# An antibody Fv against a Lachnospiraceae chloramphenicol resistance protein

The starting design was an antibody Fv set across the strands of a chloramphenicol resistance protein from Lachnospiraceae, with further contacts on a helix and a loop. Its structures, like every binding effect described here, were computed and never measured.

Target, possibly a single domain of the protein: MAQEKTILESIREYLTTCPVFSGSVIHKDYLPDGEGYSVNTAKGEPVYKKYADGKVLKQYWFTVTMKALDTEDASRTVDGIGNCQYLEEWLEKQSQDGSLPVMEGVTPVRIDTVKSGYLDSREAGYVKYLMECRMVYLDNR

Starting design: VH: EVQLQESGAELVRPGTSVKMSCKAAGYDDTDYEIGWVKQRPGHGLEWIGDIFPIYGSTNYNEKFKGKATLTADTSSSTAYMQLSSLTSEDSALYYCARKDFYFSYYSTYWGQGTLVTVSA VL: DIVMTQSPASLSASVGETVTITCRASENIFKFVTWYQQKQGKSPQLLVYNTKKLNEGVPSRFSGSGSGTQFSLKINSLQPEDFGSYYCQHTLNSRLTFGTGTKLEIK

Predicted complex (target, then binder):
Amino acid sequence: MAQEKTILESIREYLTTCPVFSGSVIHKDYLPDGEGYSVNTAKGEPVYKKYADGKVLKQYWFTVTMKALDTEDASRTVDGIGNCQYLEEWLEKQSQDGSLPVMEGVTPVRIDTVKSGYLDSREAGYVKYLMECRMVYLDNR
Amino acid sequence: EVQLQESGAELVRPGTSVKMSCKAAGYDDTDYEIGWVKQRPGHGLEWIGDIFPIYGSTNYNEKFKGKATLTADTSSSTAYMQLSSLTSEDSALYYCARKDFYFSYYSTYWGQGTLVTVSA
Amino acid sequence: DIVMTQSPASLSASVGETVTITCRASENIFKFVTWYQQKQGKSPQLLVYNTKKLNEGVPSRFSGSGSGTQFSLKINSLQPEDFGSYYCQHTLNSRLTFGTGTKLEIK
């Protein structure tokens, strides 16, 4: 288990270092009752680039969900769109700096925000914001 | 700052080959891809292909397979493009370009271009 | 391949005017459009990436917008040094294609 983390688990761990999550738990493919965060597997084309010598850059598609209390209380300072914008800028800077997830058998080369964060749903006193991402990586496995 | 220096202009005959170079200068020690772009008057910019020099791995625009061959010499920080079986349609300005970040999608650093003129 | 179509092919404008150049993609490329500026006799230079991010040193009078299949580059308060050609490029996948180009002439 510790020697063969999934790509999603590695991304989850990496995202915990972003200040927007501030020590909160990030769940995988699951959101608890109440406020919370999750990172989820998404569908998409798995091949980014195929070289003539057979080497392949792959892409891993995932989403980030931010579930927050639906309130008009101004003291809840940063809206969900603002948190998504922060994460998007953070991911861009991390990729520019080469500060990417460390993984066995996989060499990440960048993480992109494919769709900027947007309101996904509102119900039962909560709002969900969704952000669509991909990680491009060299698969050495 | 990274600077790309391309080889000088070439005047060549149809049916021959030409090989041009793109040398990286500056303190750039990082692994990176070098892309090649063709520009003819009235035709804009065309992506030819790219090479990852440390591995020698290449990726070609299908239109240029068999026409262009990309190679690299990491010891001299130089990438090369050879064009074969030249015709007048190969007369163009050829740029090399390097991406700003490791495997980034866009080209920040461009050479000055190599003018190739194919004339009988 | 993803076809990138620019309009207009050319335009003339006076210093101080605002101009907009458009780029249409033949399929959804999300935000992955890049704009290059090529001044006469010079190499292309990166201007805007990921739709709206300005490259280092690019004046704030340039702005990019759009998503999906329709994108724009806007130049506010046009300056004499802005004349030249502009190219969009998609960067969604490895088959990088350029737009058809827009030549901007300053009166």
């Amino acid at each position: 288990m510790a020697q063969e983390k999934t790509i999603l688990e590695s991304i989850r761990e990496y995202l915990t270092t972003c200040p927007v999550f501030s020590g909160s738990v990030i769940h995988k493919d699951y959101l608890p009752d109440g406020e919370g965060y999750s990172v989820n597997t998404a569908k998409g084309e798995p091949v980014y680039k195929k070289y003539a010598d057979g080497k392949v850059l792959k892409q891993y598609w995932f989403t980030v969900t931010m579930k927050a209390l639906d309130t008009e209380d101004a003291s809840r300072t940063v809206d969900g769109i603002g948190n998504c914008q922060y994460l998007e800028e953070w991911l861009e800077k991390q990729s520019q700096d080469g500060s990417l997830p460390v993984m066995e058998g996989v060499t990440p080369v960048r993480i992109d925000t494919v769709k900027s964060g947007y309101l996904d749903s509102r119900e039962a006193g909560y709002v969900k914001y969704l952000m669509e991402c991909r990680m491009v990586y060299l698969d050495n496995r | 700052e990274v600077q790309l220096q391309e080889s000088g202009a070439e005047l060549v005959r149809p049916g021959t080959s030409v090989k041009m170079s793109c040398k990286a200068a500056g303190y750039d020690d990082t692994d990176y891809e070098i892309g090649w772009v063709k520009q003819r008057p009235g035709h804009g910019l065309e992506w030819i292909g790219d090479i990852f020099p440390i591995y020698g791995s290449t990726n070609y625009n299908e239109k240029f397979k068999g026409k262009a061959t990309l190679t690299a010499d990491t010891s001299s920080s130089t990438a090369y493009m050879q064009l074969s079986s030249l015709t007048s349609e190969d007369s163009a300005l050829y740029y090399c370009a390097r991406k700003d970040f490791y495997f980034s999608y866009y080209s920040t650093y461009w050479g000055q271009g190599t003018l190739v003129t194919v004339s009988a | 391949d993803i076809v990138m179509t620019q309009s207009p092919a050319s335009l003339s404008a006076s210093v101080g005017e605002t101009v907009t150049i458009t780029c249409r993609a033949s399929e959804n490329i999300f935000k992955f459009v890049t704009w290059y500026q090529q001044k006469q006799g010079k190499s292309p230079q990166l201007l805007v990436y990921n739709t709206k991010k300005l490259n280092e040193g690019v004046p704030s009078r340039f702005s990019g917008s759009g998503s999906g299949t329709q994108f724009s580059l806007k130049i506010n308060s046009l300056q004499p040094e802005d004349f030249g050609s502009y190219y969009c490029q998609h960067t969604l996948n490895s088959r990088l294609t350029f737009g058809t180009g827009t030549k901007l002439e300053i009166k």

Binder residues carry H: for the heavy chain or L: for the light, and target residues have no prefix. Numbering runs sequentially along each chain and follows no antibody scheme.

CDR-H1 and CDR-H2 met the target from Lys49 to Lys55, with H:Glu33 and H:Asp50 forming salt bridges to Lys49. CDR-H3 lay against Tyr48, Val109 and Arg110. CDR-L1 covered Asp112 to Val114 and reached the helix at Glu88, while CDR-L3 hydrogen-bonded to Tyr48 and Arg134. Each variant was built on and compared with the template, meaning the best design up to that point, initially the starting design.

## The strands around Asp112 and Arg134

When arginine was introduced in place of L:Phe32, predicted binding declined sharply. The CDR-L1 phenylalanine had packed on Asp112, Val114 and Arg134, and the variant could not be placed reliably on the target. Arginine might have paired with Asp112, but it probably could not replace a flat ring covering this patch, and it risked repelling Arg134.

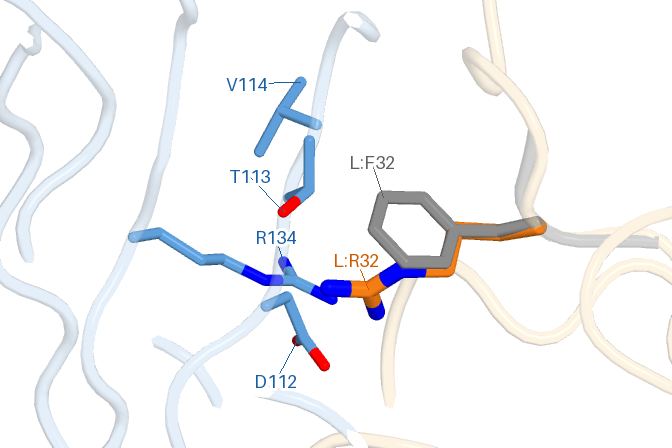
Arginine in place of L:Phe32 near Asp112, Val114 and Arg134, with the old side chain gray, the new one orange and target residues blue. The close-ups each come from a single predicted structure, whose polar contacts are dashed; the discussion ignores those that don't recur across predictions.

The variant with valine in place of H:Glu33 and phenylalanine in place of H:Tyr105 had a far looser modelled hold than the template. The glutamate had paired with Lys49 and hydrogen-bonded to Tyr51. The CDR-H3 tyrosine had packed on Tyr48 and Arg110 and hydrogen-bonded to Asp112 and Arg134. No dependable pose emerged, and since both mutations removed polar groups, neither could be singled out.

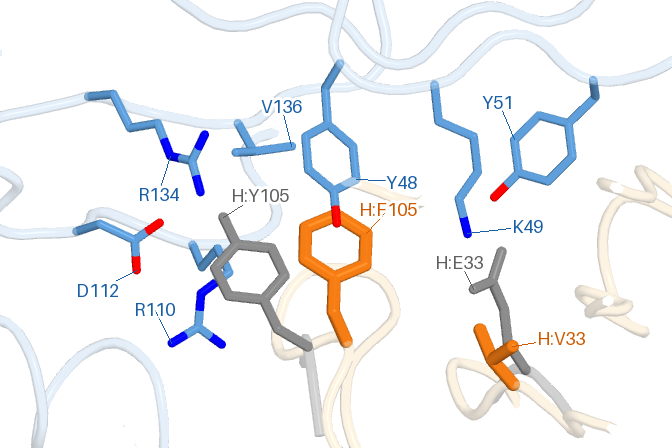
Valine in place of H:Glu33 and phenylalanine in place of H:Tyr105, with Tyr48, Lys49, Tyr51, Arg110, Asp112 and Arg134.

Methionine in place of H:Tyr105, together with arginine in place of H:Tyr106, was expected to lower affinity. H:Tyr106 had made no consistent target contact, and the variant's position was too uncertain to assign new ones. Losing the ring at 105 was a plausible cost, though the added charge might also have disturbed the loop.

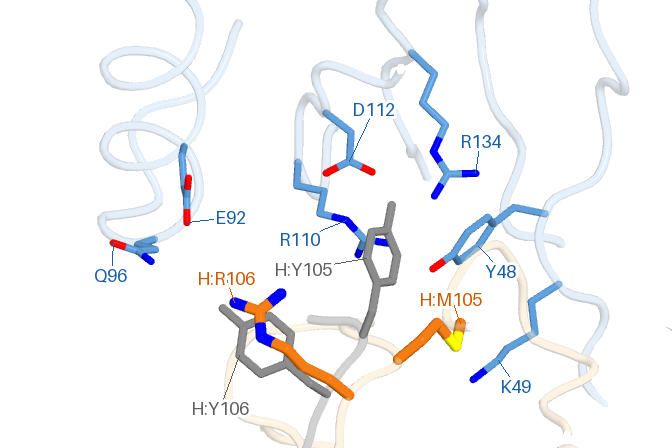
Methionine in place of H:Tyr105 and arginine in place of H:Tyr106, with Tyr48, Gln96, Arg110, Asp112 and Arg134.

Valine in place of H:Phe103, aspartate in place of L:Phe32 and asparagine in place of L:Tyr49 together made the predicted interaction much weaker. H:Phe103 had only grazed Arg110, while the framework residue L:Tyr49 had hydrogen-bonded to Gln96. The complex was again poorly defined. Replacing the ring at L:32 with an acid beside Asp112 looked the likeliest cause, but the other mutations could have contributed.

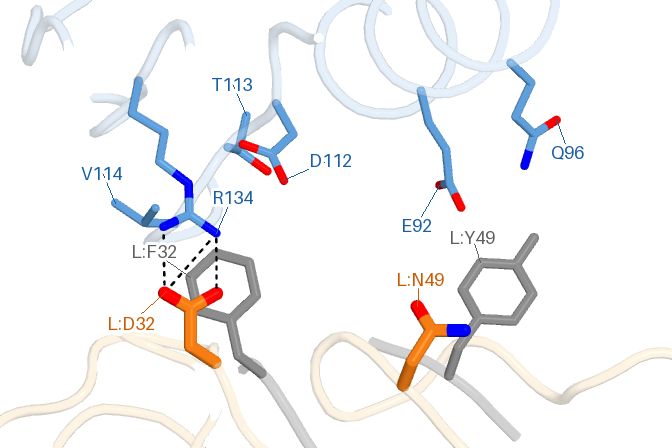
Aspartate in place of L:Phe32 and asparagine in place of L:Tyr49, with Glu92, Gln96, Asp112, Val114 and Arg134.

## Gln96, Arg110 and the Asp53 loop

When leucine in place of H:Phe101 and arginine in place of H:Tyr102 were introduced together, computed binding improved. The phenylalanine had just brushed Gln96, whereas the leucine hydrogen-bonded to Arg110 through its backbone. Position 102 traded packing on Val109 for a hydrogen bond to the backbone of Gln96. L:Tyr49 also gained a hydrogen bond to Glu92, while H:Tyr105 stopped packing on Tyr48.

Shedding these bulky rings may have let CDR-H3 settle differently between helix and strand, although the individual contributions were not separated. This variant became the template.

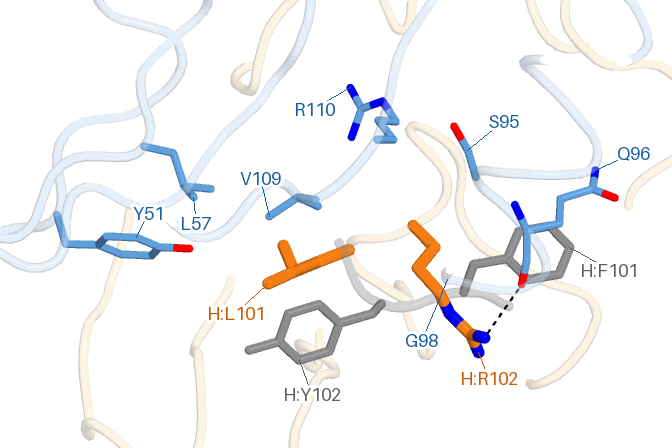
Leucine in place of H:Phe101 and arginine in place of H:Tyr102, with Gln96, Gly98, Val109 and Arg110.

Judged against the new template, the variant with aspartate in place of H:Ser57 had a much looser predicted hold. This CDR-H2 serine had packed on Tyr51 and hydrogen-bonded to Asp53, and no convincing pose remained without it. Aspartate probably suited the site poorly because it was larger and put a carboxylate, which cannot normally donate a hydrogen bond, beside another acid.

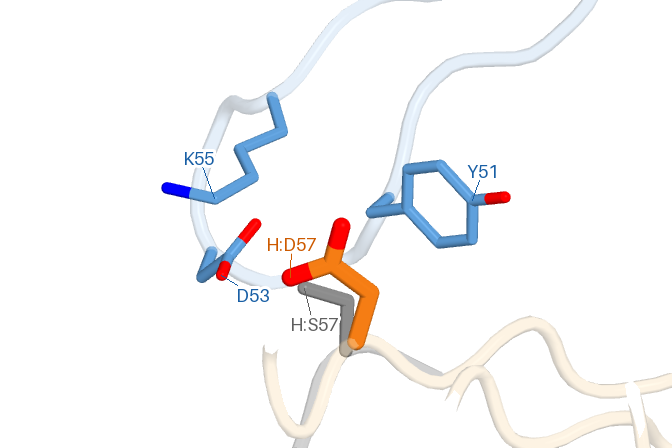
Aspartate in place of H:Ser57, with Tyr51, Asp53 and Lys55.

Glutamate in place of H:Leu101 was expected to reduce affinity. It formed a salt bridge with Arg110 where the leucine had made a backbone hydrogen bond, but the bonds from H:Arg102 to Gln96 and from L:Tyr49 to Glu92 disappeared. The new charge pair apparently did not repay the loss of those helix contacts, so leucine stayed.

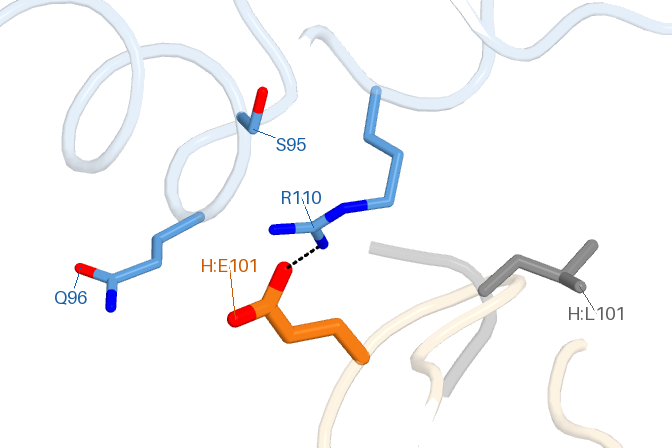
Glutamate in place of H:Leu101, with Ser95, Gln96 and Arg110.

## The light-chain loops, Val114 and Tyr48

Relative to the template, arginine in place of L:Lys31 made the modelled interaction stronger. Like the lysine, it formed a salt bridge with Glu88, packed on Thr113 and hydrogen-bonded to that residue's backbone. It also packed on Val114. Its longer reach and flat guanidinium group probably covered more of the strand while preserving the charge pair, and it was carried forward.

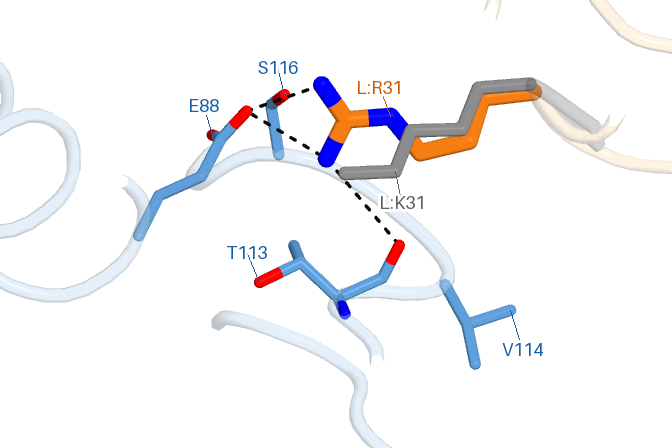
Arginine in place of L:Lys31, with Glu88, Thr113, Val114 and Ser116.

With alanine in place of H:Phe103 and glutamate in place of L:Leu92, predicted binding declined. By this stage H:Phe103 packed on Gln96 and made a backbone hydrogen bond to Arg110, and alanine kept only the bond. In CDR-L3, the glutamate lost the leucine's backbone hydrogen bond to Arg134 and made only glancing contact with Tyr48 and Arg134, without a salt bridge. L:Ser94 also lost its bond to the Tyr48 backbone. Either mutation could have accounted for the decline.

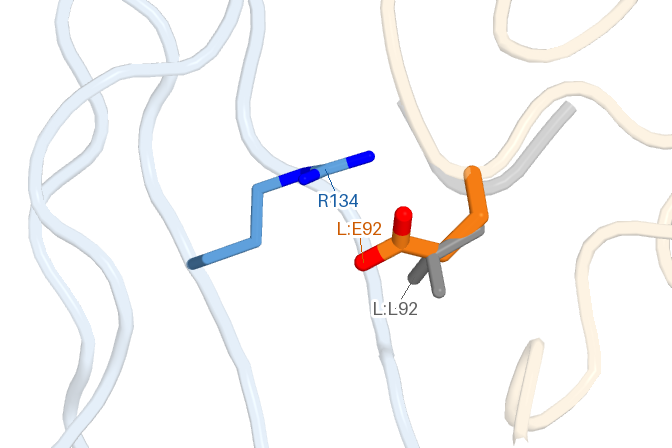
Glutamate in place of L:Leu92, with Arg134.

The variant with leucine in place of L:Phe30 had a looser computed hold than the template. Phenylalanine had packed on Val114 and Lys115, whereas leucine packed on Trp61 and Val114, and L:Arg31 gained a hydrogen bond to Ser116. The contacts did not clearly explain the loss, though a broad ring may have covered this strand surface better.

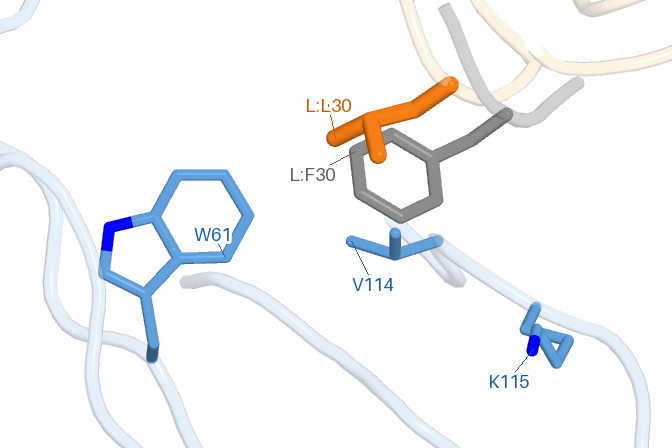
Leucine in place of L:Phe30, with Trp61, Val114 and Lys115.

Glycine in place of H:Ser104, phenylalanine in place of H:Tyr105 and glycine in place of L:Ser94 were together expected to raise affinity. Position 104 skimmed Arg110 both before and after. H:Tyr105 no longer had any consistent contact in the template, but phenylalanine packed on Tyr48, Arg110 and Val136. L:Gly94 gave up the serine's packing on Tyr48 and Lys49 and bonded to Tyr48 backbone to backbone.

Elsewhere, H:Tyr55 gained packing on Leu138 and L:Arg31 a hydrogen bond to Ser116, while L:Phe30 left Lys115. H:Arg102 lost its bond to Gln96 and took over from H:Leu101 in bonding to Arg110 through the backbone. Flexible glycines and a ring without a hydroxyl may have allowed a closer fit, but no one mutation could be credited. All three entered the template.

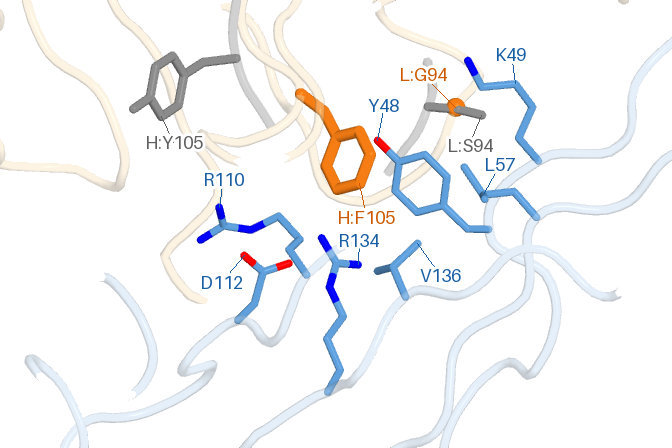
Phenylalanine in place of H:Tyr105 and glycine in place of L:Ser94, with Tyr48, Lys49, Arg110 and Val136.

Relative to that template, glycine in place of L:Phe32 made the predicted interaction far weaker. It removed the ring that lay on Asp112, Val114 and Arg134, and the binder found no settled position. Because glycine added no charge, this suggested that lost packing could also explain much of the earlier results with arginine and aspartate.

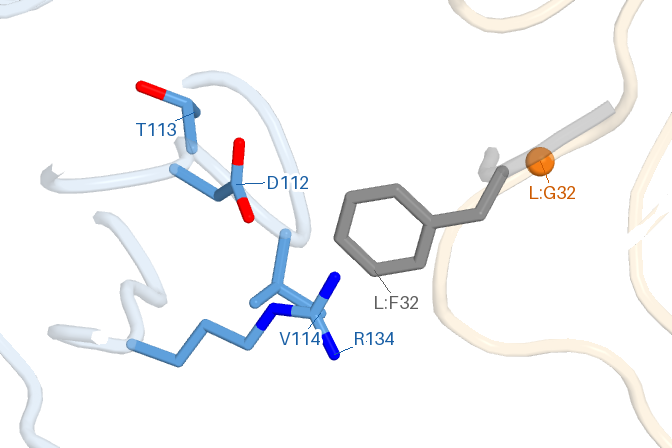
Glycine in place of L:Phe32, with Asp112, Val114 and Arg134.

## Lys49, Tyr51 and Glu88

When arginine was introduced in place of H:Ser57, modelled binding fell steeply. The serine had still been touching Tyr51 and bonding to Asp53, and the variant gave no trustworthy pose. Although arginine complemented Asp53 in charge, it fared poorly as aspartate had, which pointed to a need for a small, neutral side chain.

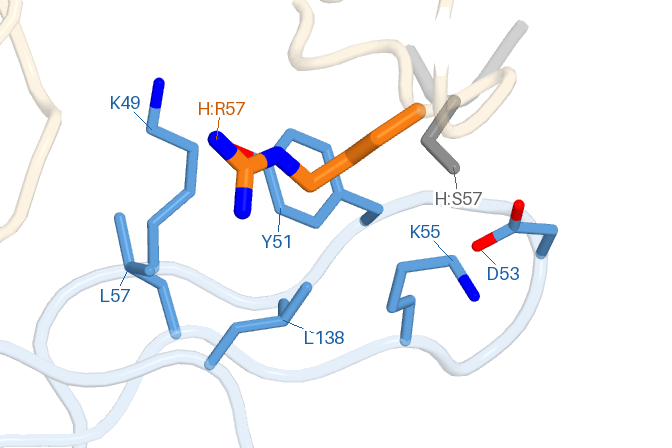
Arginine in place of H:Ser57, with Tyr51, Asp53 and Lys55.

Judged against the template, the variant with arginine in place of H:Asn59 had a far looser predicted hold. The CDR-H2 asparagine had packed on Lys49, and the variant's placement was unresolved. A long, positive side chain probably crowded or repelled that lysine, which already had the like charge of H:Lys99 nearby.

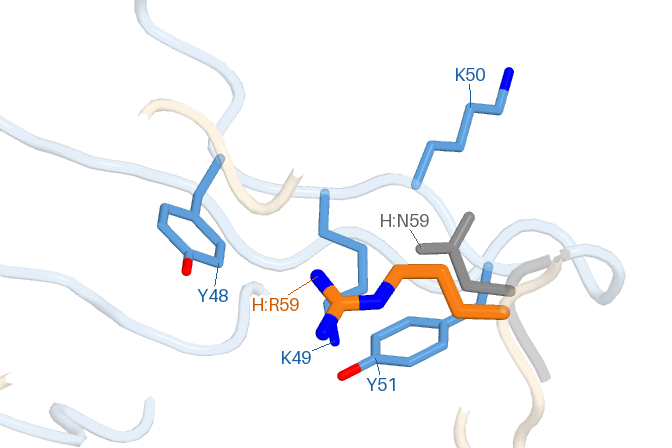
Arginine in place of H:Asn59, with Tyr48, Lys49 and Tyr51.

Glycine in place of H:Glu33, methionine in place of L:Arg31 and tyrosine in place of L:Leu96 were together expected to lower affinity greatly. The first two mutations removed the charges that paired with Lys49 and Glu88, while L:Leu96 had lacked any regular target contact. No reliable pose was available to apportion the loss. Still, both variants lacking H:Glu33 had fared very poorly, and the phenylalanine accompanying the earlier one had since proved acceptable in another background, so the glutamate was probably important.

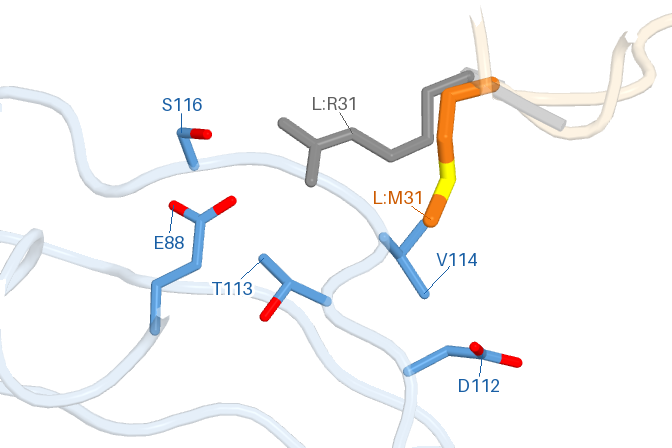
Methionine in place of L:Arg31, with Glu88, Thr113, Val114 and Ser116.

Relative to the template, glycine in place of L:Arg31 made the computed interaction weaker. The arginine had engaged Glu88, Thr113, Val114 and Ser116, while glycine made no lasting contact. The decline was milder than with glycine at L:32, suggesting that the arginine reinforced an interface that depended more heavily on the neighbouring ring.

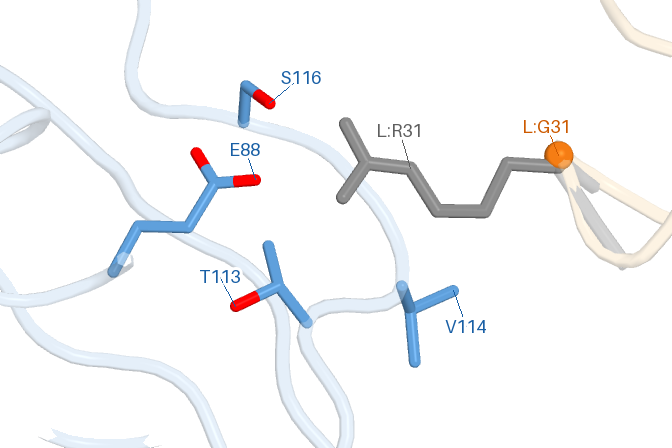
Glycine in place of L:Arg31, with Glu88, Thr113, Val114 and Ser116.

## What the target wants from a binder

The best design overall carried H:Leu101, H:Arg102, H:Gly104, H:Phe105, L:Arg31 and L:Gly94. It was predicted to bind far better than the starting design, with a confidently modelled interface.

Final design: VH: EVQLQESGAELVRPGTSVKMSCKAAGYDDTDYEIGWVKQRPGHGLEWIGDIFPIYGSTNYNEKFKGKATLTADTSSSTAYMQLSSLTSEDSALYYCARKDLRFGFYSTYWGQGTLVTVSA VL: DIVMTQSPASLSASVGETVTITCRASENIFRFVTWYQQKQGKSPQLLVYNTKKLNEGVPSRFSGSGSGTQFSLKINSLQPEDFGSYYCQHTLNGRLTFGTGTKLEIK

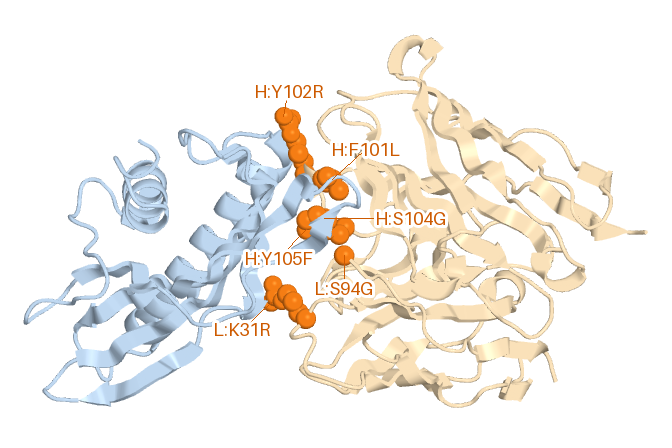
The whole final complex, with the target pale blue, the binder pale orange and the side chains that differ from the start as orange spheres.

On the light-chain side, the predictions favored phenylalanine at L:32 over Asp112, Val114 and Arg134, phenylalanine at L:30 against Trp61 and Val114, and arginine at L:31 reaching Glu88. CDR-L3 contributed through backbone hydrogen bonds to Tyr48 and Arg134, with glycine at L:94.

Around Lys49 and Tyr51, they favored keeping the acids H:Glu33 and H:Asp50, although the latter was never varied, and the compact, neutral H:Ser57 and H:Asn59. In CDR-H3, they favored leucine at 101 on Val109, arginine at 102 and phenylalanine at 103 against Gln96, glycine at 104, and phenylalanine at 105 on Tyr48, Arg110 and Val136. These CDR-H3 choices were supported mainly in combination.

The predictions argued against removing the ring at L:32, putting either charge at H:57, placing arginine at H:59, or giving up the salt bridges to Lys49 and Glu88. They also discouraged adding a charge merely because its opposite lay nearby: even glutamate at H:101, which did pair with Arg110, lowered predicted binding.